The surface covered by the binder is a mostly helical patch on an EPS-associated transcriptional regulator of the MarR family, from Pseudomonadota. The binder is a 76-residue miniprotein with three helices. All structures and binding outcomes here are computed predictions, not measurements.

Target sequence: MTGQEIQLRTLKLLEQNPHLSQRELSAELGVSLGKAHYVLKALVNMGWVKLDNFRRSDHKLGYAYLLTAKGIAEKADITVRFLARKQLEYEALREEIEQLKAEVSGVAGKSGRR

Starting binder sequence: MSKKEERALKRFVRKLFLIIVGPSGEETEEEKEFDEEMAKKAEKIVEEGVKFGVSSEIIKKILTTFIIDFIKAKNQ

Predicted starting complex, target first:
């Protein structure tokens, strides 16, 4: 998983659940707790995410990881790049599958049906 | 998408972004610079999408989501 891929997935998870713990993030990303901590700290340091304190209804102090305007812009940029890469990977995989189908059917050398 | 269509979409998106979410007369110089930078990122979304063969429909969808989310983030 690339650094941009980890950043995108983290931003998406926080957008869905701003109260996500580092342990939950670690589990969702499939990375160590230390890696999850590092990723969150880096996003905050870059100004893409802010840590906001709030009072919960049970009067306990809570934390939320909120995407900043800068973080939203970066998420959109990474989304476009990641989608483009995945589209290329999909087309390559689709071509490979079609090639395998032809080999199994024995029509690869008989493609005169063109 | 043609180069002409790409240029038109980039101009439209930048103008729309700056009108809807860009600087007002009460913003600091730093806030104006940030909004202008973000408008340029909206143009970059178009450029990258076209470069990598993303359909115009999907590019517009990402831009719409970006603009809406950006406005929400500025108001928090």
């Amino acid at each position: 998983m690339t650094g941009q891929e980890i950043q995108l997935r983290t931003l998406k998870l926080l957008e869905q659940n701003p109260h996500l713990s580092q342990r939950e993030l670690s589990a969702e990303l499939g990375v160590s707790l230390g890696k999850a901590h590092y990723v969150l700290k880096a996003l905050v340091n870059m100004g893409w995410v802010k840590l906001d304190n709030f009072r919960r209804s049970d009067h306990k102090l809570g934390y939320a990881y909120l995407l900043t305007a800068k973080g939203i812009a970066e998420k959109a940029d990474i989304t476009v790049r990641f989608l483009a890469r995945k589209q290329l990977e999909y087309e390559a995989l689709r071509e490979e599958i079609e090639q395998l189908k032809a080999e199994v059917s024995g029509v690869a050398g008989k493609s005169g049906r063109r | 998408m043609s180069k002409k269509e790409e240029r038109a979409l980039k101009r439209f998106v930048r103008k729309l972004f700056l009108i809807i979410v860009g600087p007002s007369g009460e913003e600091t110089e730093e806030e104006k610079e940030f909004d202008e930078e973000m408008a340029k990122k909206a143009e970059k979304i178009v450029e990258e999408g076209v470069k990598f063969g993303v359909s115009s429909e999907i590019i517009k969808k990402i831009l719409t989501t970006f603009i809406i989310d950006f406005i929400k983030a500025k108001n928090q």

Each step makes one or more substitutions in the baseline, the best design so far. The first baseline is the starting design, which cannot be placed reliably on the target, so its residues have no assignable contacts.

Step 1 makes I45H+A73V, in binder helices 2 and 3. It would seem that the pair leaves predicted affinity for the target lower. The variant has no dependable placement either, so contacts cannot explain the decline, and it is dropped.

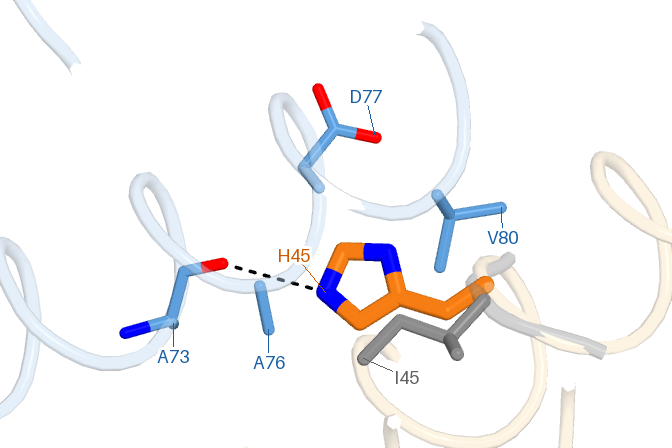
I45H is shown with the old side chain in gray, the new one in orange and target residues A73, A76, D77 and V80 in blue. The close-ups each come from a single predicted structure, whose polar contacts are dashed; the description keeps to bonds found in a majority of the models.

Step 2 changes the same helix 2 isoleucine alone, as I45R. According to the prediction, the variant binds the target worse than the baseline. Both replacements tried here are more polar than isoleucine, which may indicate a preference for a nonpolar side chain.

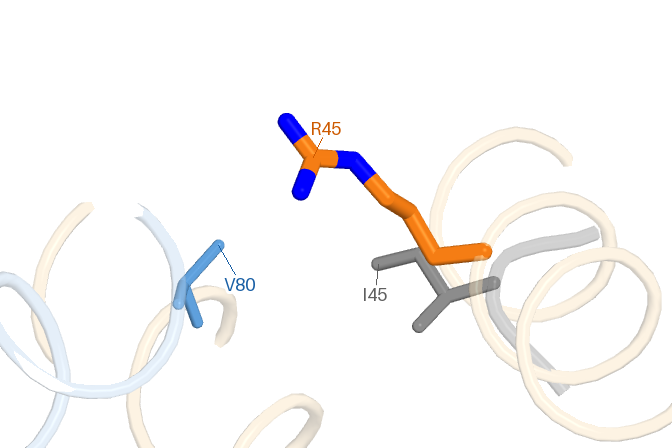
I45R is shown with target V80, the old binder overlaid on the new pose.

Step 3, F70R, exchanges an aromatic ring in helix 3 for a positive charge. Relative to the baseline, it seems to disfavor modelled complex formation. Lost hydrophobic packing is a possible cause, though no trustworthy pose supports this.

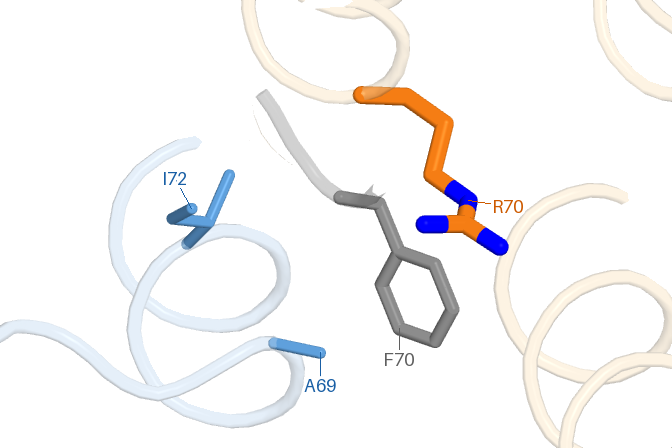
F70R is shown with target A69 and I72.

Step 4, V54E, puts a carboxylate in the loop between helices 2 and 3. It would seem that this leaves computed affinity lower. The docking remains uncertain, but a charge would be costly if this position needs to be buried.

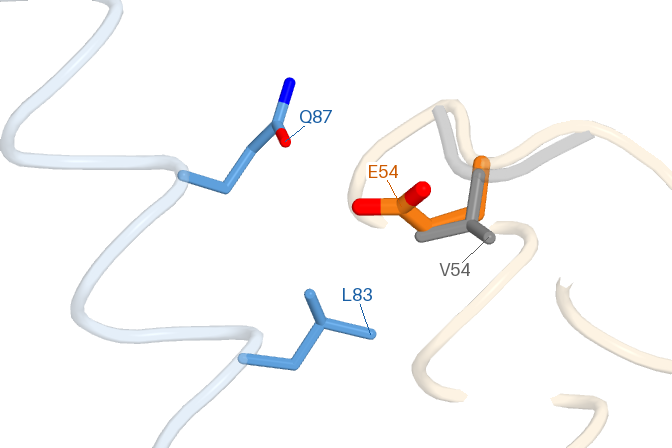
V54E appears with target L83 and Q87, the old binder overlaid on the new pose.

Step 5, F34Y+G53S, adds a hydroxyl to a helix 2 ring and gives a loop glycine a side chain. According to the prediction, this variant binds worse than the baseline. The two effects cannot be separated.

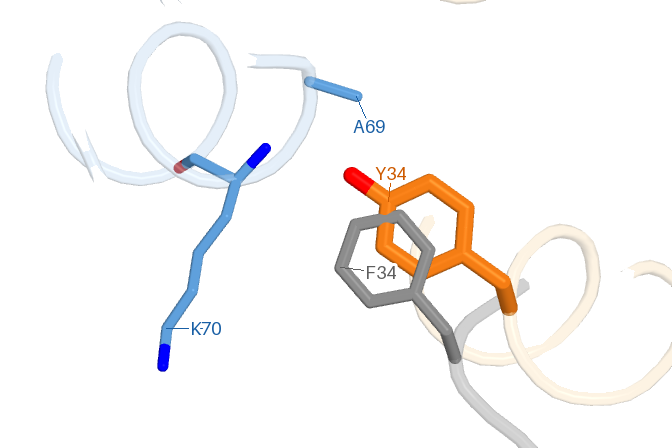
F34Y is shown with target A69 and K70.

Step 6 spreads L18I+T28S+V46F+E57Q over helix 1, the following loop, helix 2 and helix 3, respectively. Relative to the baseline, the set seems to disfavor predicted complex formation. No credible interface emerges to suggest why.

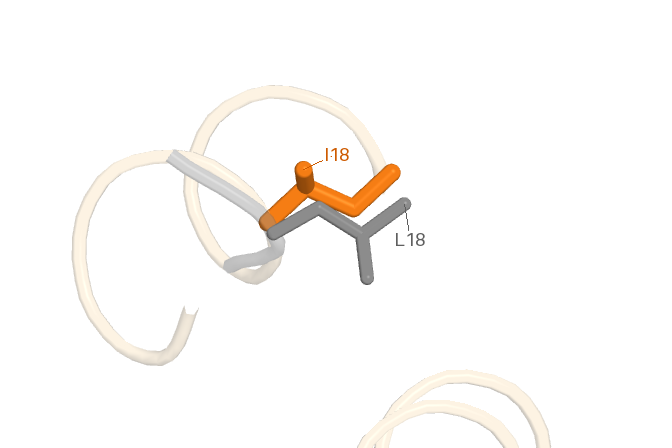
L18I is shown with the old binder overlaid on the new pose and no target residue near enough to draw.

Step 7, I45F+I58V+I62D+A73P, replaces one nonpolar residue in helix 2 and three in helix 3. It would seem that the combination leaves expected affinity lower. Proline tends to disrupt helices and aspartate is hard to bury, so the fold may suffer, but neither is tested alone.

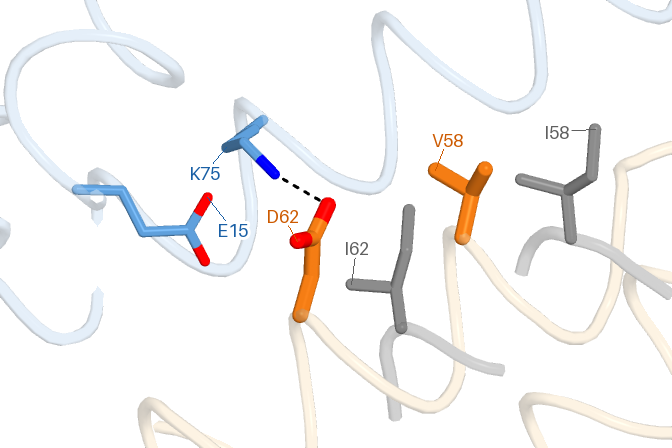
I62D and I58V appear with target E15 and K75, the old binder overlaid on the new pose.

Step 8, G53H+F66L, alters the loop glycine and a helix 3 ring. According to the prediction, the variant binds less well than the baseline, again without a settled position. As in step 5, the loop might miss the flexibility of glycine, although each case includes another substitution.

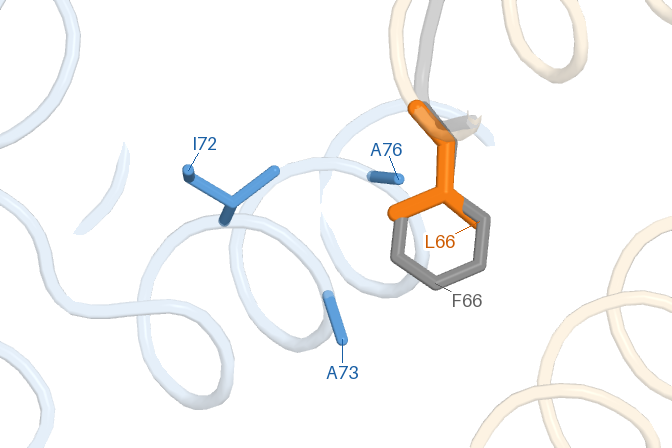
F66L is shown with target I72, A73 and A76.

Step 9, M38F, replaces a flexible helix 2 side chain with a rigid ring. Relative to the baseline, it seems to disfavor complex formation in the model. There are no reliable contacts to interpret.

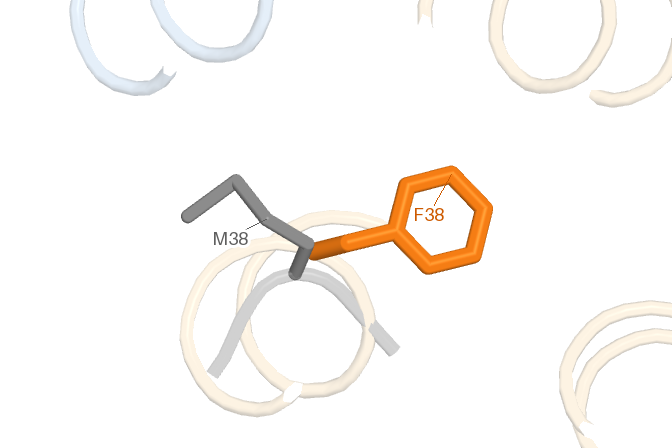
M38F is shown with the old binder overlaid on the new pose and no target residue within drawing range.

Step 10, F34W, enlarges an aromatic side chain in helix 2. It would seem that this leaves predicted affinity lower. Placement is still unresolved, but together with step 5 the result hints that extra bulk is unwelcome here.

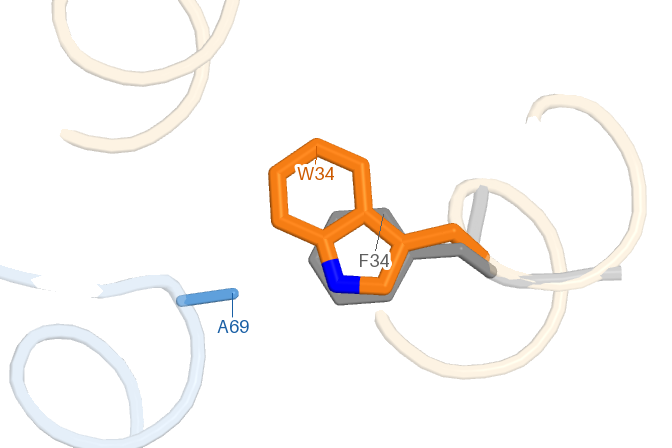
F34W appears with target A69, the old binder overlaid on the new pose.

Step 11, M38W, places tryptophan one turn further along that helix. According to the prediction, the variant binds worse than the baseline, which remains the starting design. Since both aromatic replacements fare poorly, position 38 may need a slimmer, more adaptable side chain.

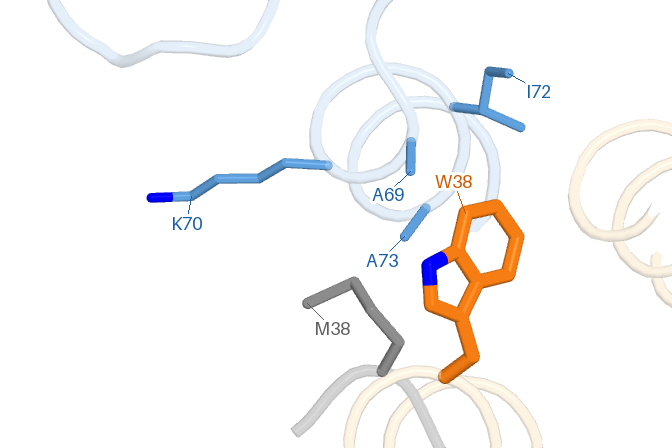
M38W is shown with target A69, K70, I72 and A73.

Step 12, E48T, swaps a helix 2 glutamate for a short, neutral, branched residue. Relative to the baseline, it seems to favor predicted complex formation strongly. The binder now adopts a well-defined pose, with T48 against target V80 and R81. The threonine methyl group probably suits the valine and the aliphatic part of the arginine better than a carboxylate does. E48T is carried forward.

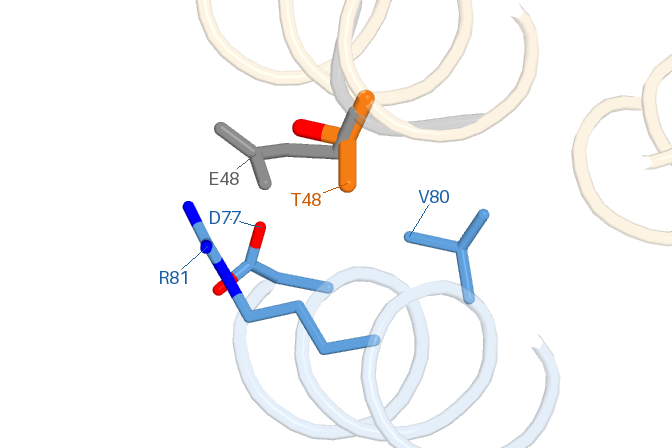
E48T is shown with target D77, V80 and R81.

Step 13 makes F34L+F52L in helix 2, where F34 rests on target A69 and K70, and F52 on target A84. It would seem that the pair leaves computed affinity much higher. L34 retains A69, while L52 meets both R81 and A84. Binder M38, V54 and I62 gain packing against target A69, V80 and A76, respectively. Meanwhile binder K41 loses its salt bridge to target E74, binder I45 leaves target V80, and binder A73 leaves target A69. The smaller leucines plausibly let the helices settle into a better fit, though neither can be credited alone. Both enter the baseline.

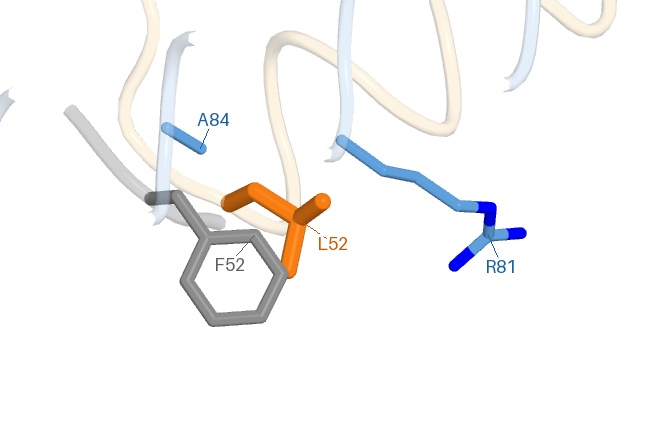
F52L is shown with target R81 and A84.

Step 14 makes F12K+S56A+F66Y+D69S. Binder F12 in helix 1 and S56 in helix 3 have no consistent contact with the target. Further along helix 3, F66 lies against target I72, A73 and A76, while D69 touches target I72 and forms a salt bridge with target K75, close to the like charge of target E15. According to the prediction, the variant binds better than the baseline. Y66 keeps the same partners, S69 keeps I72 and hydrogen-bonds to E15, and K12 and A56 stay off the interface. Replacing repulsion with a hydrogen bond may outweigh the lost salt bridge, but D69S is not isolated. All four substitutions are retained.

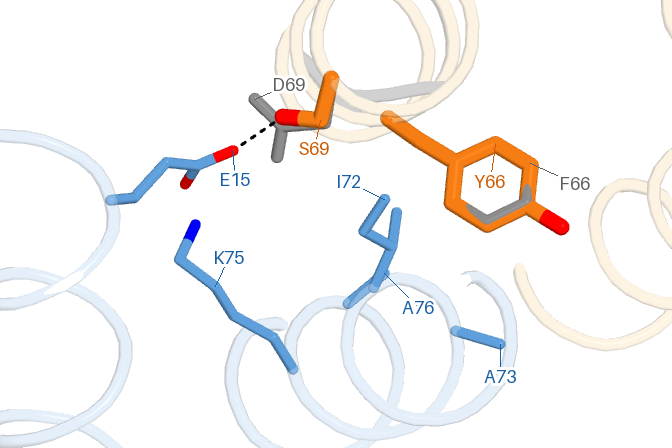
F66Y and D69S are shown with target E15, I72, A73, K75 and A76.

Step 15, T48E+L52F+Y66F+S69D, restores four starting residues. In the baseline, T48 and L52 together cover target V80, R81 and A84, while Y66 and S69 cover target E15, I72, A73 and A76. Relative to that design, the set seems to disfavor modelled complex formation. E48 forms a salt bridge with R81 but leaves V80, F52 loses R81, and F66 loses A76. D69 again pairs with target K75 and sits near E15. Binder V54 and I62 also lose V80 and A76, respectively. The salt bridges apparently cannot offset reduced packing and renewed repulsion, and the baseline stands.

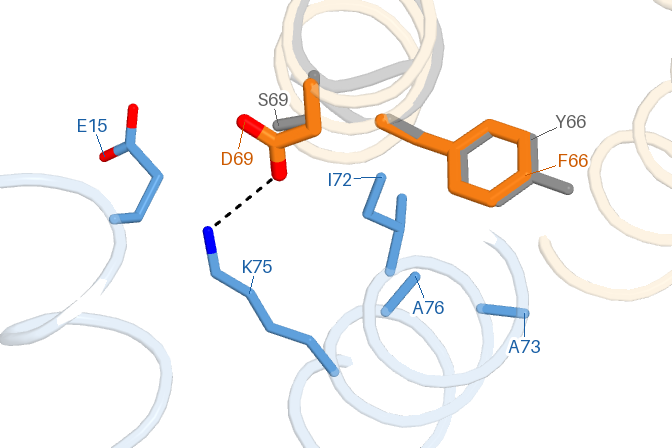
Y66F and S69D are shown with target E15, I72, A73, K75 and A76.

Step 16, K41P, replaces a helix 2 lysine that only grazes target A73. It would seem that this leaves predicted affinity lower. P41 sits against that alanine, but binder L34 loses target A69, and binder M38 loses target A69 and I72. Proline lacks a backbone amide hydrogen and probably distorts the helix, shifting the preceding turns. It is not kept.

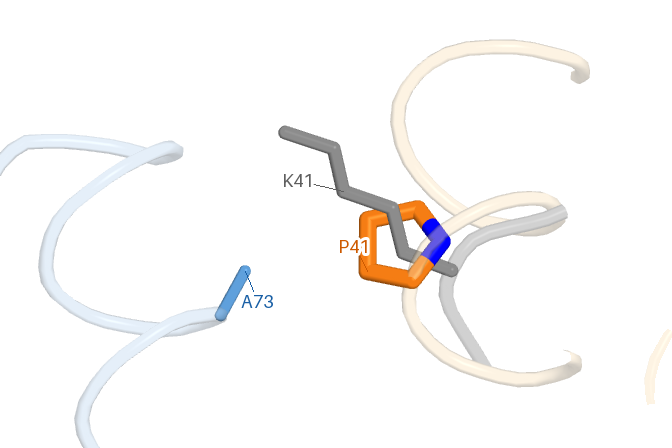
K41P is shown with target A73.

Step 17, T48N+S69F, changes the helix 2 threonine on target V80 and R81 and the helix 3 serine on target E15 and I72. According to the prediction, the variant binds far worse than the baseline, and it is discarded. It can no longer be positioned with confidence. Asparagine lacks the threonine methyl group and the phenylalanine side chain cannot supply the serine hydrogen bond, so either or both may be responsible.

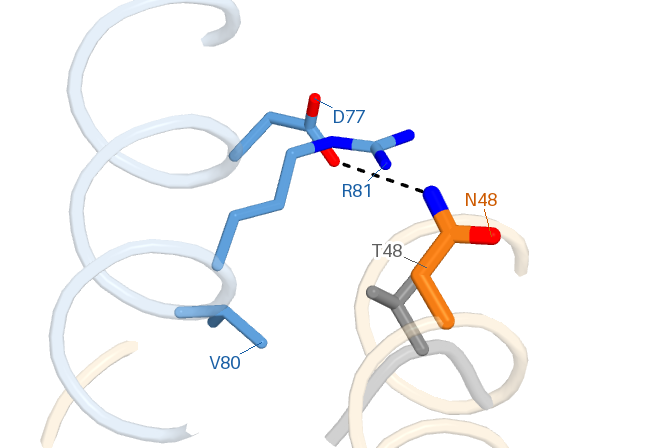
T48N is shown with target D77, V80 and R81.

Step 18, K61L+K72R, replaces two helix 3 lysines that make no lasting contact with the target. Relative to the baseline, the pair seems to leave predicted complex formation essentially unaffected. Neither new residue engages the target steadily, which probably accounts for the tolerance. The baseline is unchanged.

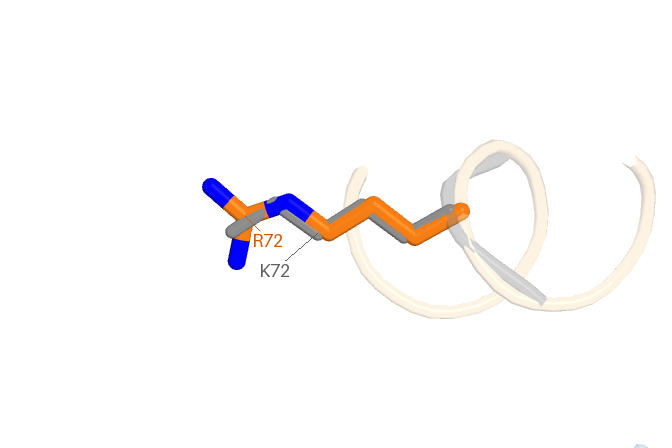
K72R is shown with no target residue close enough to draw.

Step 19 makes I19K+E26N+K41L+Y66M. Binder I19 in helix 1 and E26 in a loop have no regular target partners, K41 brushes target A73, and Y66 spans target I72, A73 and A76. It would seem that the set leaves expected affinity lower. Binder L41 and M38 gain packing against target A73, and binder I45 against target D77. However, binder M66 and M38 lose target I72, and binder T48 and V54 lose target V80. Reduced coverage of these larger hydrophobic residues may explain the decline, though no single substitution can be blamed. The set is dropped.

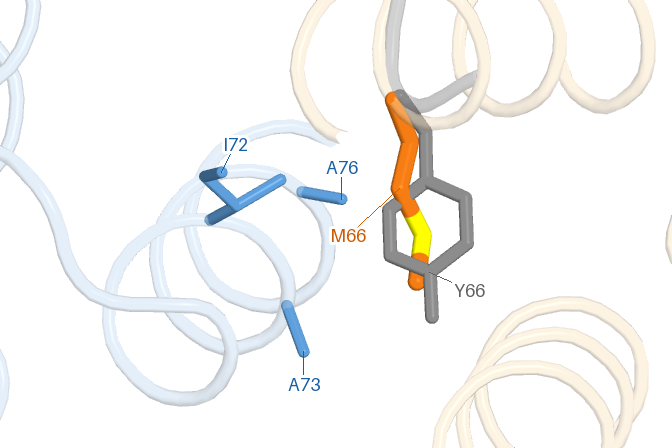
Y66M is shown with target I72, A73 and A76.

The best design overall is the baseline from step 14, carrying F12K+F34L+E48T+F52L+S56A+F66Y+D69S. It is predicted to bind far better than the starting design, with a confidently modelled interface.

Final binder sequence: MSKKEERALKRKVRKLFLIIVGPSGEETEEEKELDEEMAKKAEKIVETGVKLGVSAEIIKKILTTYIISFIKAKNQ

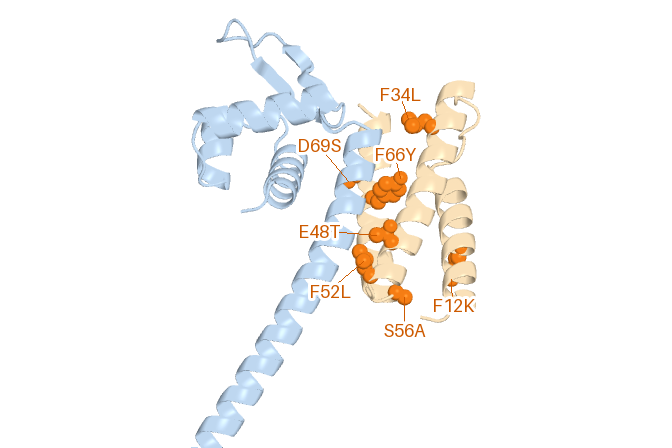
The whole final complex is shown with the target in pale blue, the binder in pale orange and side chains that differ from the start as orange spheres.

The predictions favor a largely nonpolar face, formed by binder helices 2 and 3, laid along the target's helical stretch from A69 to A84. At one end, binder T48, L52 and V54 together cover target V80, R81 and A84, and binder I58 meets target L83. Threonine at position 48 has the clearest support, as the only gain from a single substitution. In the middle, binder I45 meets target A76, and binder I62 meets target A76, T79 and V80. At the other end, binder L34, M38, Y66 and F70 together cover target A69, I72, A73 and A76, while binder S69 hydrogen-bonds to target E15.

The favored side chains are a flexible methionine at binder position 38 and hydrophobic residues at 45, 54 and 70. Combined substitutions also point, less firmly, to leucines at 34 and 52, isoleucines at 58 and 62, an aromatic ring at 66 and a small, neutral hydrogen-bond donor at 69. The predictions argue against large rings at 34 or 38, proline at 41, and the charges tried at 45, 48, 54 and 70. They also suggest avoiding an acidic group beside target E15, and not giving up packing on target I72 and V80 for salt bridges or contacts elsewhere.